# Reviewing a minibinder against a Haematospirillum phasin

A lone phenylalanine was the only aromatic residue in the site on this target, a phasin from Haematospirillum. Around it ran a largely helical surface of small and aliphatic side chains, dotted with charges.

Target sequence: MFRSFDDVVSFNKANVDAFVQSGNRLAAGVEEIAKEVFGYTGKTLEVAVQGSKALASCKNPDDMARVQQQLARESWDKAVAQSSKLSEMGAIVARSALEPIQARYKSAVETMG

Starting 74-residue minibinder: SLEEAFEELIEILEKKGSPRSRFILKDLLFVLRAIYRFYRLFSAIFGGGEEEVEKREKMLERVMKKIEKVLKKD

Predicted starting complex, target first:
Amino acid sequence: MFRSFDDVVSFNKANVDAFVQSGNRLAAGVEEIAKEVFGYTGKTLEVAVQGSKALASCKNPDDMARVQQQLARESWDKAVAQSSKLSEMGAIVARSALEPIQARYKSAVETMG
Amino acid sequence: SLEEAFEELIEILEKKGSPRSRFILKDLLFVLRAIYRFYRLFSAIFGGGEEEVEKREKMLERVMKKIEKVLKKD
Repeated sequence: MFRSFDDVVSFNKANVDAFVQSGNRLAAGVEEIAKEVFGYTGKTLEVAVQGSKALASCKNPDDMARVQQQLARESWDKAVAQSSKLSEMGAIVARSALEPIQARYKSAVETMG
Repeated sequence: SLEEAFEELIEILEKKGSPRSRFILKDLLFVLRAIYRFYRLFSAIFGGGEEEVEKREKMLERVMKKIEKVLKKD
């Protein structure tokens, strides 16, 4: 139960603080994800230049097809791994951002009970 | 460096001048444009303050322009 004006102010401040903390955690997590994607693009550029060199060196259509299939498979495997990592990072960020909100809900329920 | 590797590749493909060389250049340009658009988005979201992102963005601009010039010679 709220017993004074100070109790209401403190309750509201705690709620605002939790919302701000949640937002800060979300923003930090999005930045981490963006930096991971940036690193991945650097690796993709390296594969693009080396893959292009390999294709330029092919002697016949069978050799070209083989190289293209290898590049496509390796690129697909890397993309799947990157997607899995980004999904995991996203789940961690979501849980981290929700923690302050969940703590406030738990605190509010305990105060009422 | 990565830029030097692209420049070397572009010179090799320009000298060959074959339909295969032009196909490779077109595919490369498509990939570079996609990544360049991501860097533009990255800069827009984060205010363009990331030095490493800006450096790579400018590098891609130079490489893409060189490929475009080679492809326009036809």

All structures were predicted, and every verdict on binding was computed from them rather than measured. Each round mutated the template, the best design up to that point. Residues are the binder's unless labelled as the target's.

## 1. F6L and I35V

F6, in helix 1, rested on target L45 and V49, while I35, in helix 2, met target T41, T44 and L45. The binder was changed by F6L and I35V, and what followed was a predicted impairment of binding.

L6 kept only target V49, and V35 only target L45. The salt bridge from E8 to target K53 also disappeared. The smaller side chains probably covered this stretch less completely.

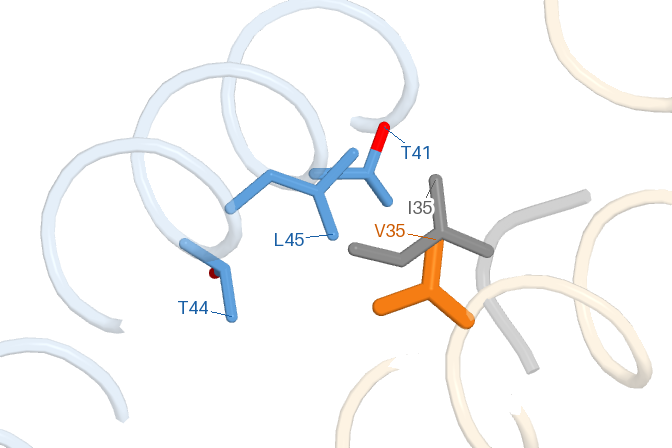
I35V beside target T41, T44 and L45, with the old side chain gray, the new one orange and target residues blue. Each close-up shows one of several predicted models, with close polar atoms joined by dashes; the text counts only contacts that most of the models share.

## 2. E50F and E52F

E50, in a loop, sat near the like charge of target E31, and E52, in helix 3, lay against target F38. The E50F and E52F substitutions enhanced predicted affinity, and this design became the template.

F50 covered target V30, E31 and A34, while F52 reached target A34, K35 and F38. Trading charge repulsion for nonpolar contact plausibly helped, though neither mutation was tested alone. Elsewhere, F23 met target M64 and D27 hydrogen-bonded to target Q68, while the E8 salt bridge and K16's bond to the target A56 backbone were lost.

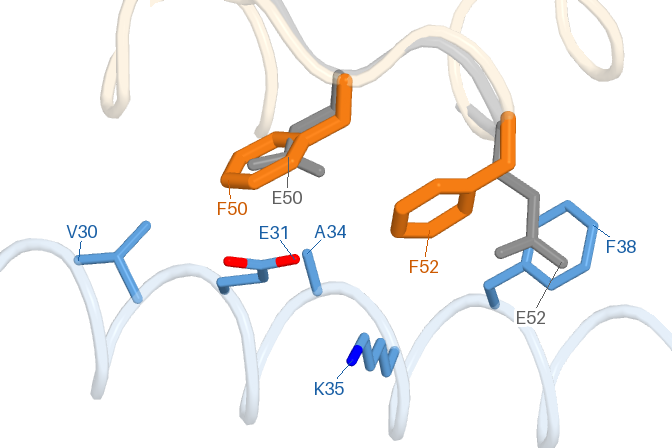
E50F and E52F near target V30, E31, A34, K35 and F38, with the old binder laid onto the new pose.

## 3. F50K and L60Y

F50 lay across target V30, E31 and A34, and L60, in helix 3, touched target L45. F50K with L60Y greatly weakened predicted binding.

The binder could not be placed reliably. Lysine might have paired with target E31, but it probably replaced the ring's broad surface poorly, and tyrosine may have crowded target L45.

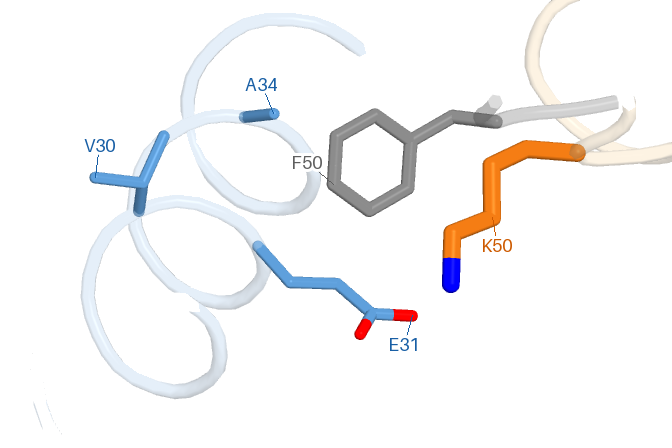
F50K with target V30, E31 and A34.

## 4. L28F and L32F

In helix 2, L28 contacted target A48 and L32 grazed target L45. The binder received L28F and L32F, and a severe predicted impairment followed.

No dependable complex emerged. Rings on successive turns may have been too bulky to lie against the target helix.

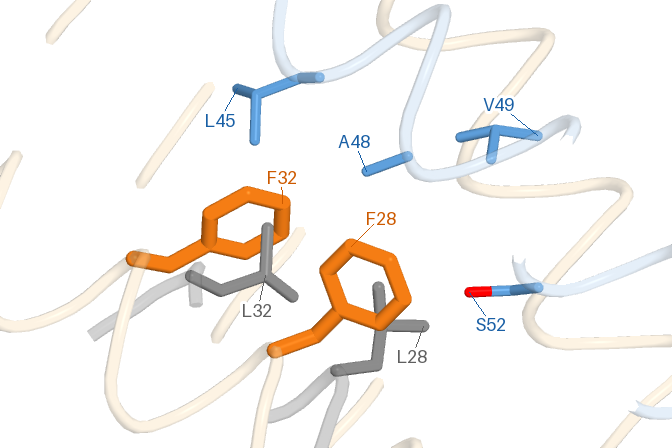
L28F and L32F facing target L45, A48, V49 and S52.

## 5. K16L and R20M

K16, in helix 1, only brushed target A56. R20, in helix 2, leaned on target M64 and hydrogen-bonded to the backbone of target C58. The K16L and R20M substitutions sharply reduced predicted affinity.

L16 found no lasting partner. M20 stayed against target M64 but could not make the backbone bond, suggesting that this target loop needed a polar partner as well as nonpolar contact.

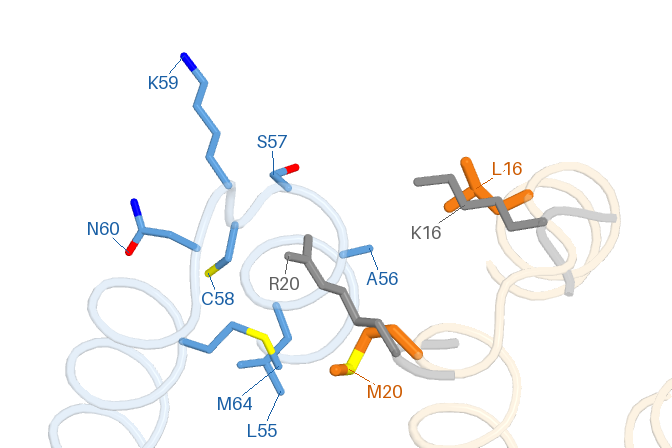
R20M and K16L near target A56, C58 and M64.

## 6. L9Y and Y39L

L9, in helix 1, met target V49 and S52. Y39, in helix 2, both touched and hydrogen-bonded to target T41. L9Y with Y39L weakened modelled binding substantially.

The binder's position became uncertain. Leucine lacks the hydroxyl to bond with target T41, and tyrosine may have been too large at position 9.

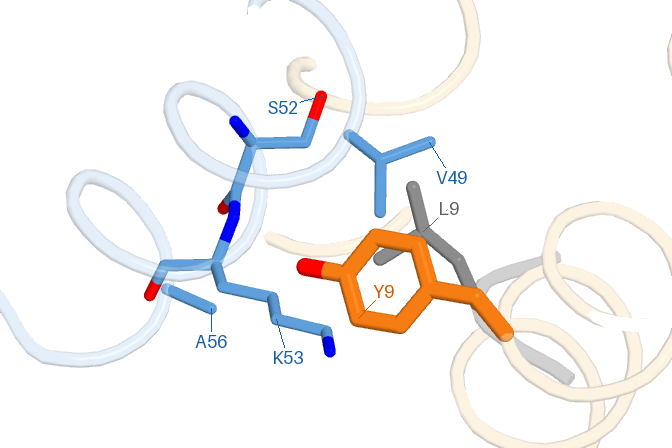
L9Y with target V49, S52, K53 and A56.

## 7. L28I and R56I

L28 sat against target A48, and R56, in helix 3, lay along target F38. The binder was altered by L28I and R56I, with a large predicted impairment as the result.

There was no trustworthy arrangement to inspect. Isoleucine lacks arginine's reach and its charged group, which can stack on an aromatic ring, so position 56 was a plausible culprit.

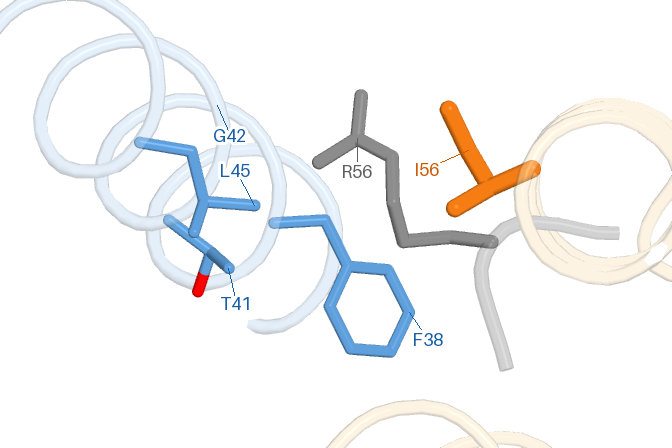
R56I near target F38, T41, G42 and L45.

## 8. F50M and M59Y

F50 covered target V30, E31 and A34, whereas M59, in helix 3, hardly reached target L45. The F50M and M59Y substitutions greatly reduced computed affinity.

No reliable docking was found. Methionine kept position 50 nonpolar but gave up the ring's rigid, flat face, and the tyrosine may also have fitted badly.

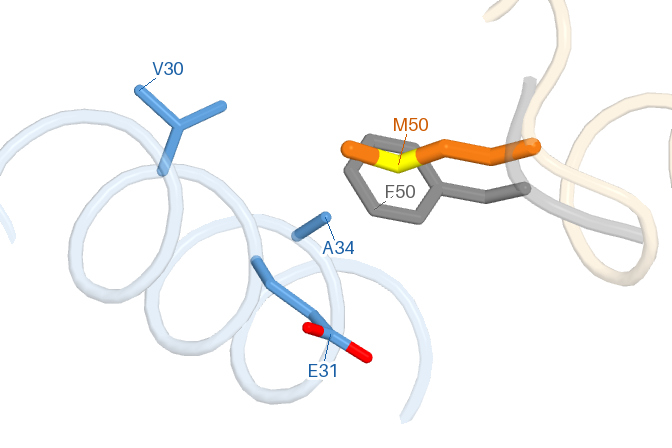
F50M beside target V30, E31 and A34.

## 9. L32M and F46Y

In helix 2, L32 skimmed target L45 and F46 rested on target V30. L32M with F46Y weakened predicted binding.

M32 remained marginal, and Y46 only grazed target V30, perhaps because its hydroxyl suited that nonpolar spot poorly. K16 regained its bond to target A56, but F23 and D27 lost their contacts with target M64 and Q68, respectively.

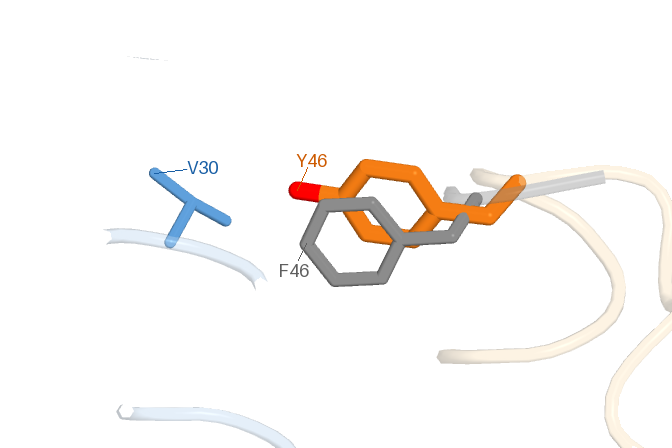
F46Y near target V30, with the old binder laid onto the new pose.

## 10. F50L and M59Y

F50 spanned target V30, E31 and A34, and M59 lay at the fringe of target L45. The binder was changed by F50L and M59Y, and a steep predicted loss of binding followed.

The complex could not be modelled with confidence. Since M59Y was also present in round 8, the tyrosine was as much a suspect as the missing ring.

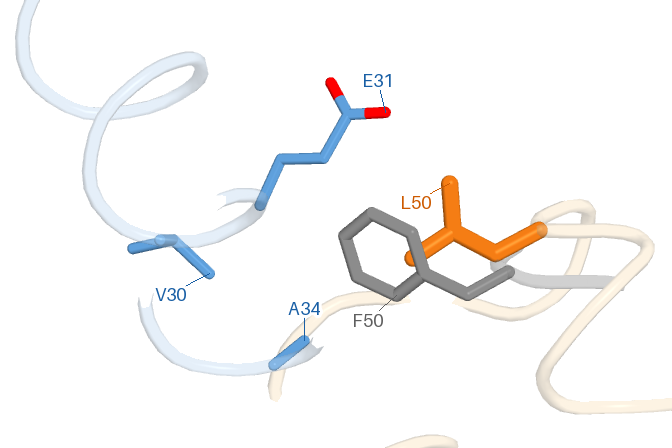
F50L with target V30, E31 and A34.

## 11. F50L and M59A

The template's F50 engaged target V30, E31 and A34, while M59 made glancing contact with target L45. The F50L and M59A substitutions lowered predicted affinity by a wide margin.

Here the contacts could be read: L50 merely brushed target E31, A59 made no stable contact, and F52 lost target A34. Leucine apparently could not cover the patch. The only difference from round 10 was at position 59, so tyrosine there may have added to that round's uncertain placement.

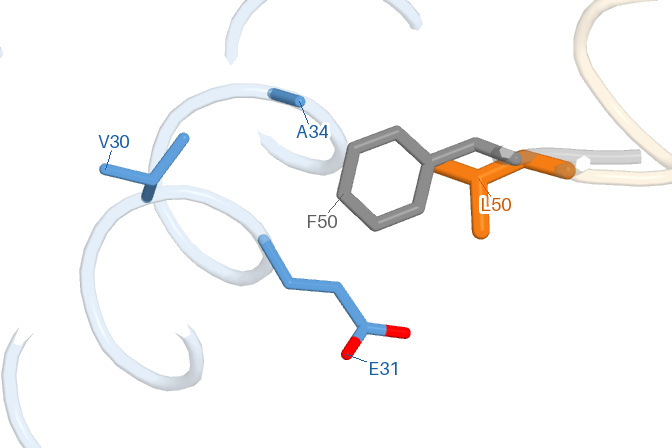
F50L facing target V30, E31 and A34.

## 12. F23Y and L32F

F23, in helix 2, lay against target M64 and Q68, and L32 scarcely met target L45. F23Y with L32F severely weakened predicted binding.

F32 made firmer contact with target L45, but Y23 left target M64 and only skimmed target Q68. The hydroxyl may have displaced the ring, although L32F, also present in round 4, could not be cleared.

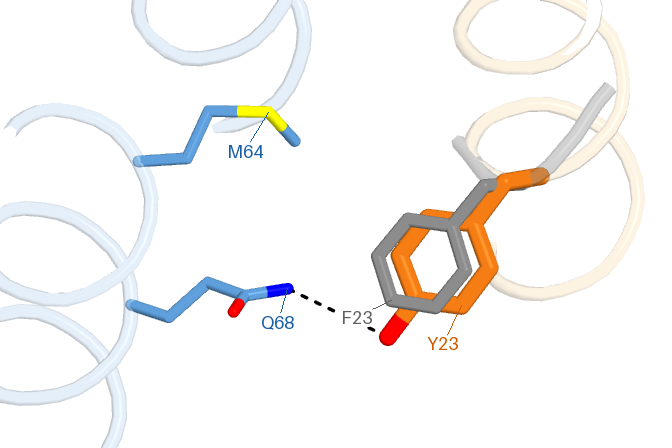
F23Y beside target M64 and Q68.

## 13. Y39L and R56F

Y39 touched and hydrogen-bonded to target T41, and R56 flanked target F38. The binder took on Y39L and R56F, and a major predicted impairment resulted.

No credible binding mode remained. Both mutations removed hydrogen-bonding groups, and any stacking of the new ring on target F38 apparently failed to compensate.

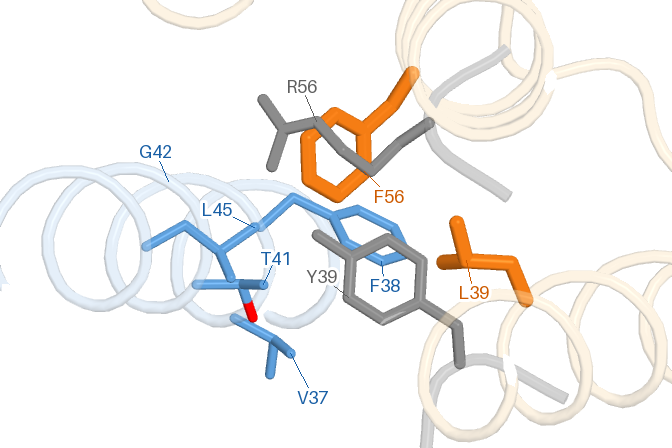
R56F and Y39L around target V37, F38 and T41.

## 14. L32K and R56E

L32 was in light contact with target L45, and R56 lay against target F38. The L32K and R56E substitutions drastically reduced modelled affinity.

The binder had no well-defined position. Lysine put a charge near a nonpolar target residue, and glutamate was probably a poorer partner than arginine for the aromatic face.

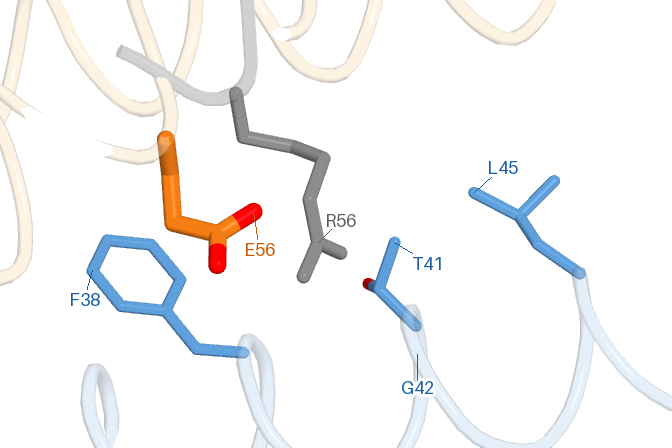
R56E with target F38, T41, G42 and L45.

## 15. F6L and I24L

F6 contacted target L45 and V49, and I24, in helix 2, nestled against target S52, L55 and A56. F6L with I24L greatly weakened expected binding.

Placement was unreliable. F6L had been part of a milder loss in round 1, hinting that isoleucine's shape mattered at position 24, though the template and partner mutation both differed.

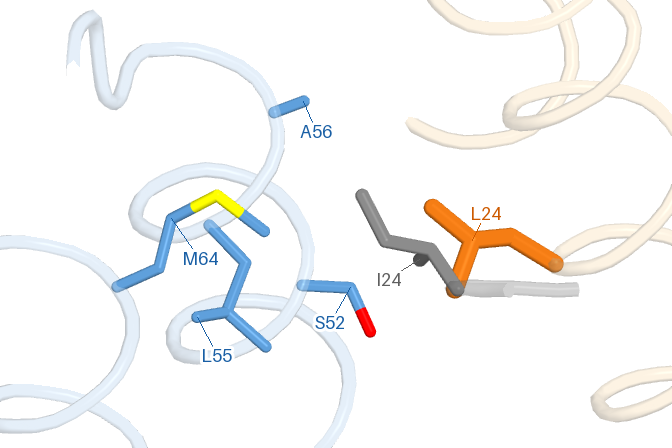
I24L among target S52, L55, A56 and M64.

## 16. D27H and F50Y

D27, in helix 2, hydrogen-bonded to target Q68, and F50 covered target V30, E31 and A34. The binder was changed by D27H and F50Y, and what followed was a large predicted impairment.

H27 held no consistent contact, Y50 only grazed target E31, and I35 lost target T41. A ring alone seemed insufficient at position 50, but the missing bond to target Q68 could also have explained the decline.

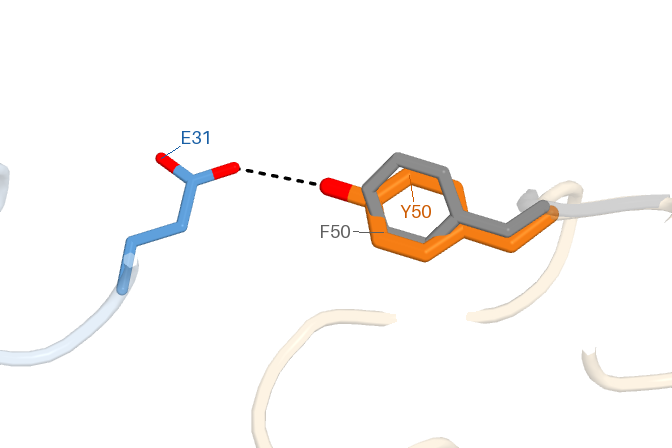
F50Y near target E31, with the old binder laid onto the new pose.

## 17. R20Y and L32K

R20 bonded to the target C58 backbone and touched target M64, while L32 brushed target L45. The R20Y and L32K substitutions cut predicted affinity sharply.

No convincing complex was obtained. Tyrosine may have been unable to reproduce arginine's backbone bond, and lysine again brought a charge toward target L45.

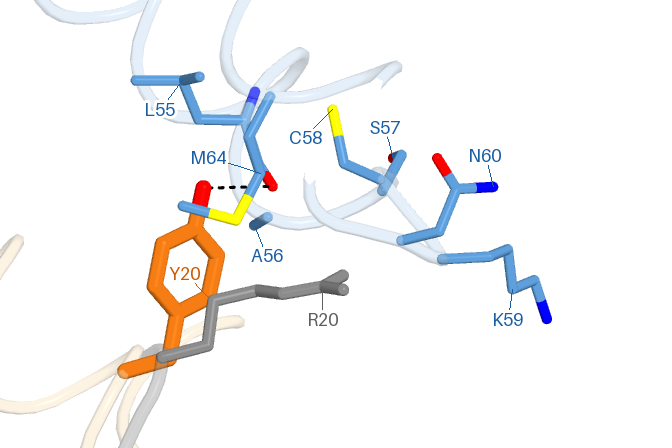
R20Y near target A56, C58 and M64.

## 18. L13P and V53I

L13, in helix 1, made faint contact with target A56, and V53, in helix 3, had no regular target partner. L13P with V53I improved predicted binding, and this design became the template.

I53 reached target A34, plausibly through its extra carbon. A5 met target V49, I35 met target T44, and R56 hydrogen-bonded to the target F38 backbone. P13 had no lasting contact. Proline usually disrupts helices, and the contacts did not explain its role.

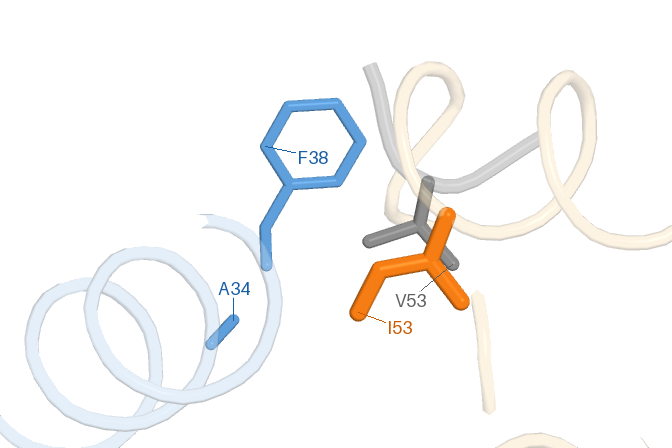
V53I with target A34 and F38.

## 19. I10V and F46A

I10, in helix 1, had no consistent contact with the target, while F46 rested on target V30. The binder was altered by I10V and F46A, and a severe predicted impairment followed.

The binder could not be positioned with confidence. Alanine was probably too short to reach target V30, and the smaller valine may have loosened the binder's own core.

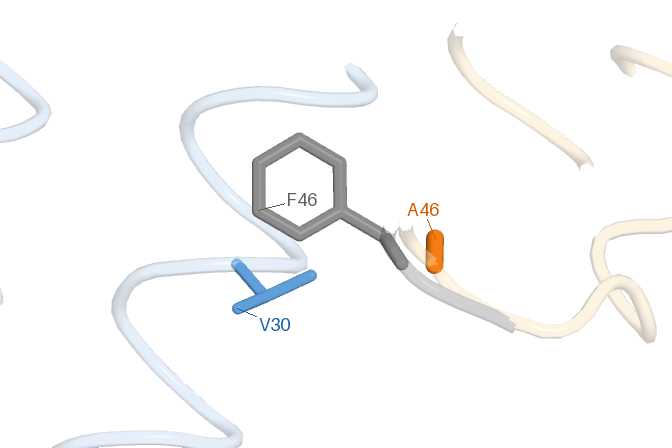
F46A near target V30, with the variant laid onto the earlier design's pose.

## The best design

The round 18 design ranked best, carrying L13P, E50F, E52F and V53I. It was predicted to bind better than the start, with a confidently modelled interface.

Final sequence: SLEEAFEELIEIPEKKGSPRSRFILKDLLFVLRAIYRFYRLFSAIFGGGFEFIEKREKMLERVMKKIEKVLKKD

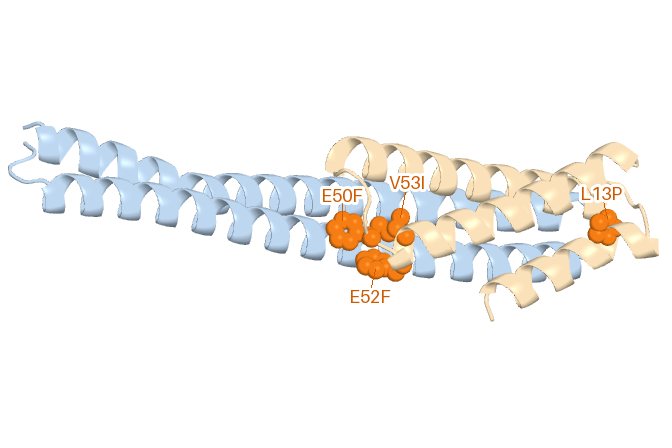
The whole final complex, with the target pale blue, the binder pale orange and side chains that differ from the start as orange spheres.

## What the target wanted

The predictions favored broad nonpolar coverage from target V30 to F38, supplied by phenylalanines at binder positions 42, 46, 50 and 52 and by I53. Along the middle, they favored F6, L9, I35 and L60 against target L45 and V49, and I24 against target S52, L55 and A56. At the far end, F23 covered target M64.

The favored polar anchors were R20 to the target A56 and C58 backbone, D27 to target Q68, Y39 to target T41, and R56 to target T41 and the F38 backbone.

The predictions argued against an acid beside target E31, tyrosine at positions 23, 46 or 50, smaller side chains at 6, 35, 46 or 50, and replacing the polar anchors. No variant with added bulk or charge at position 32 helped. Because mutations always came in pairs, each single-position preference remained an inference.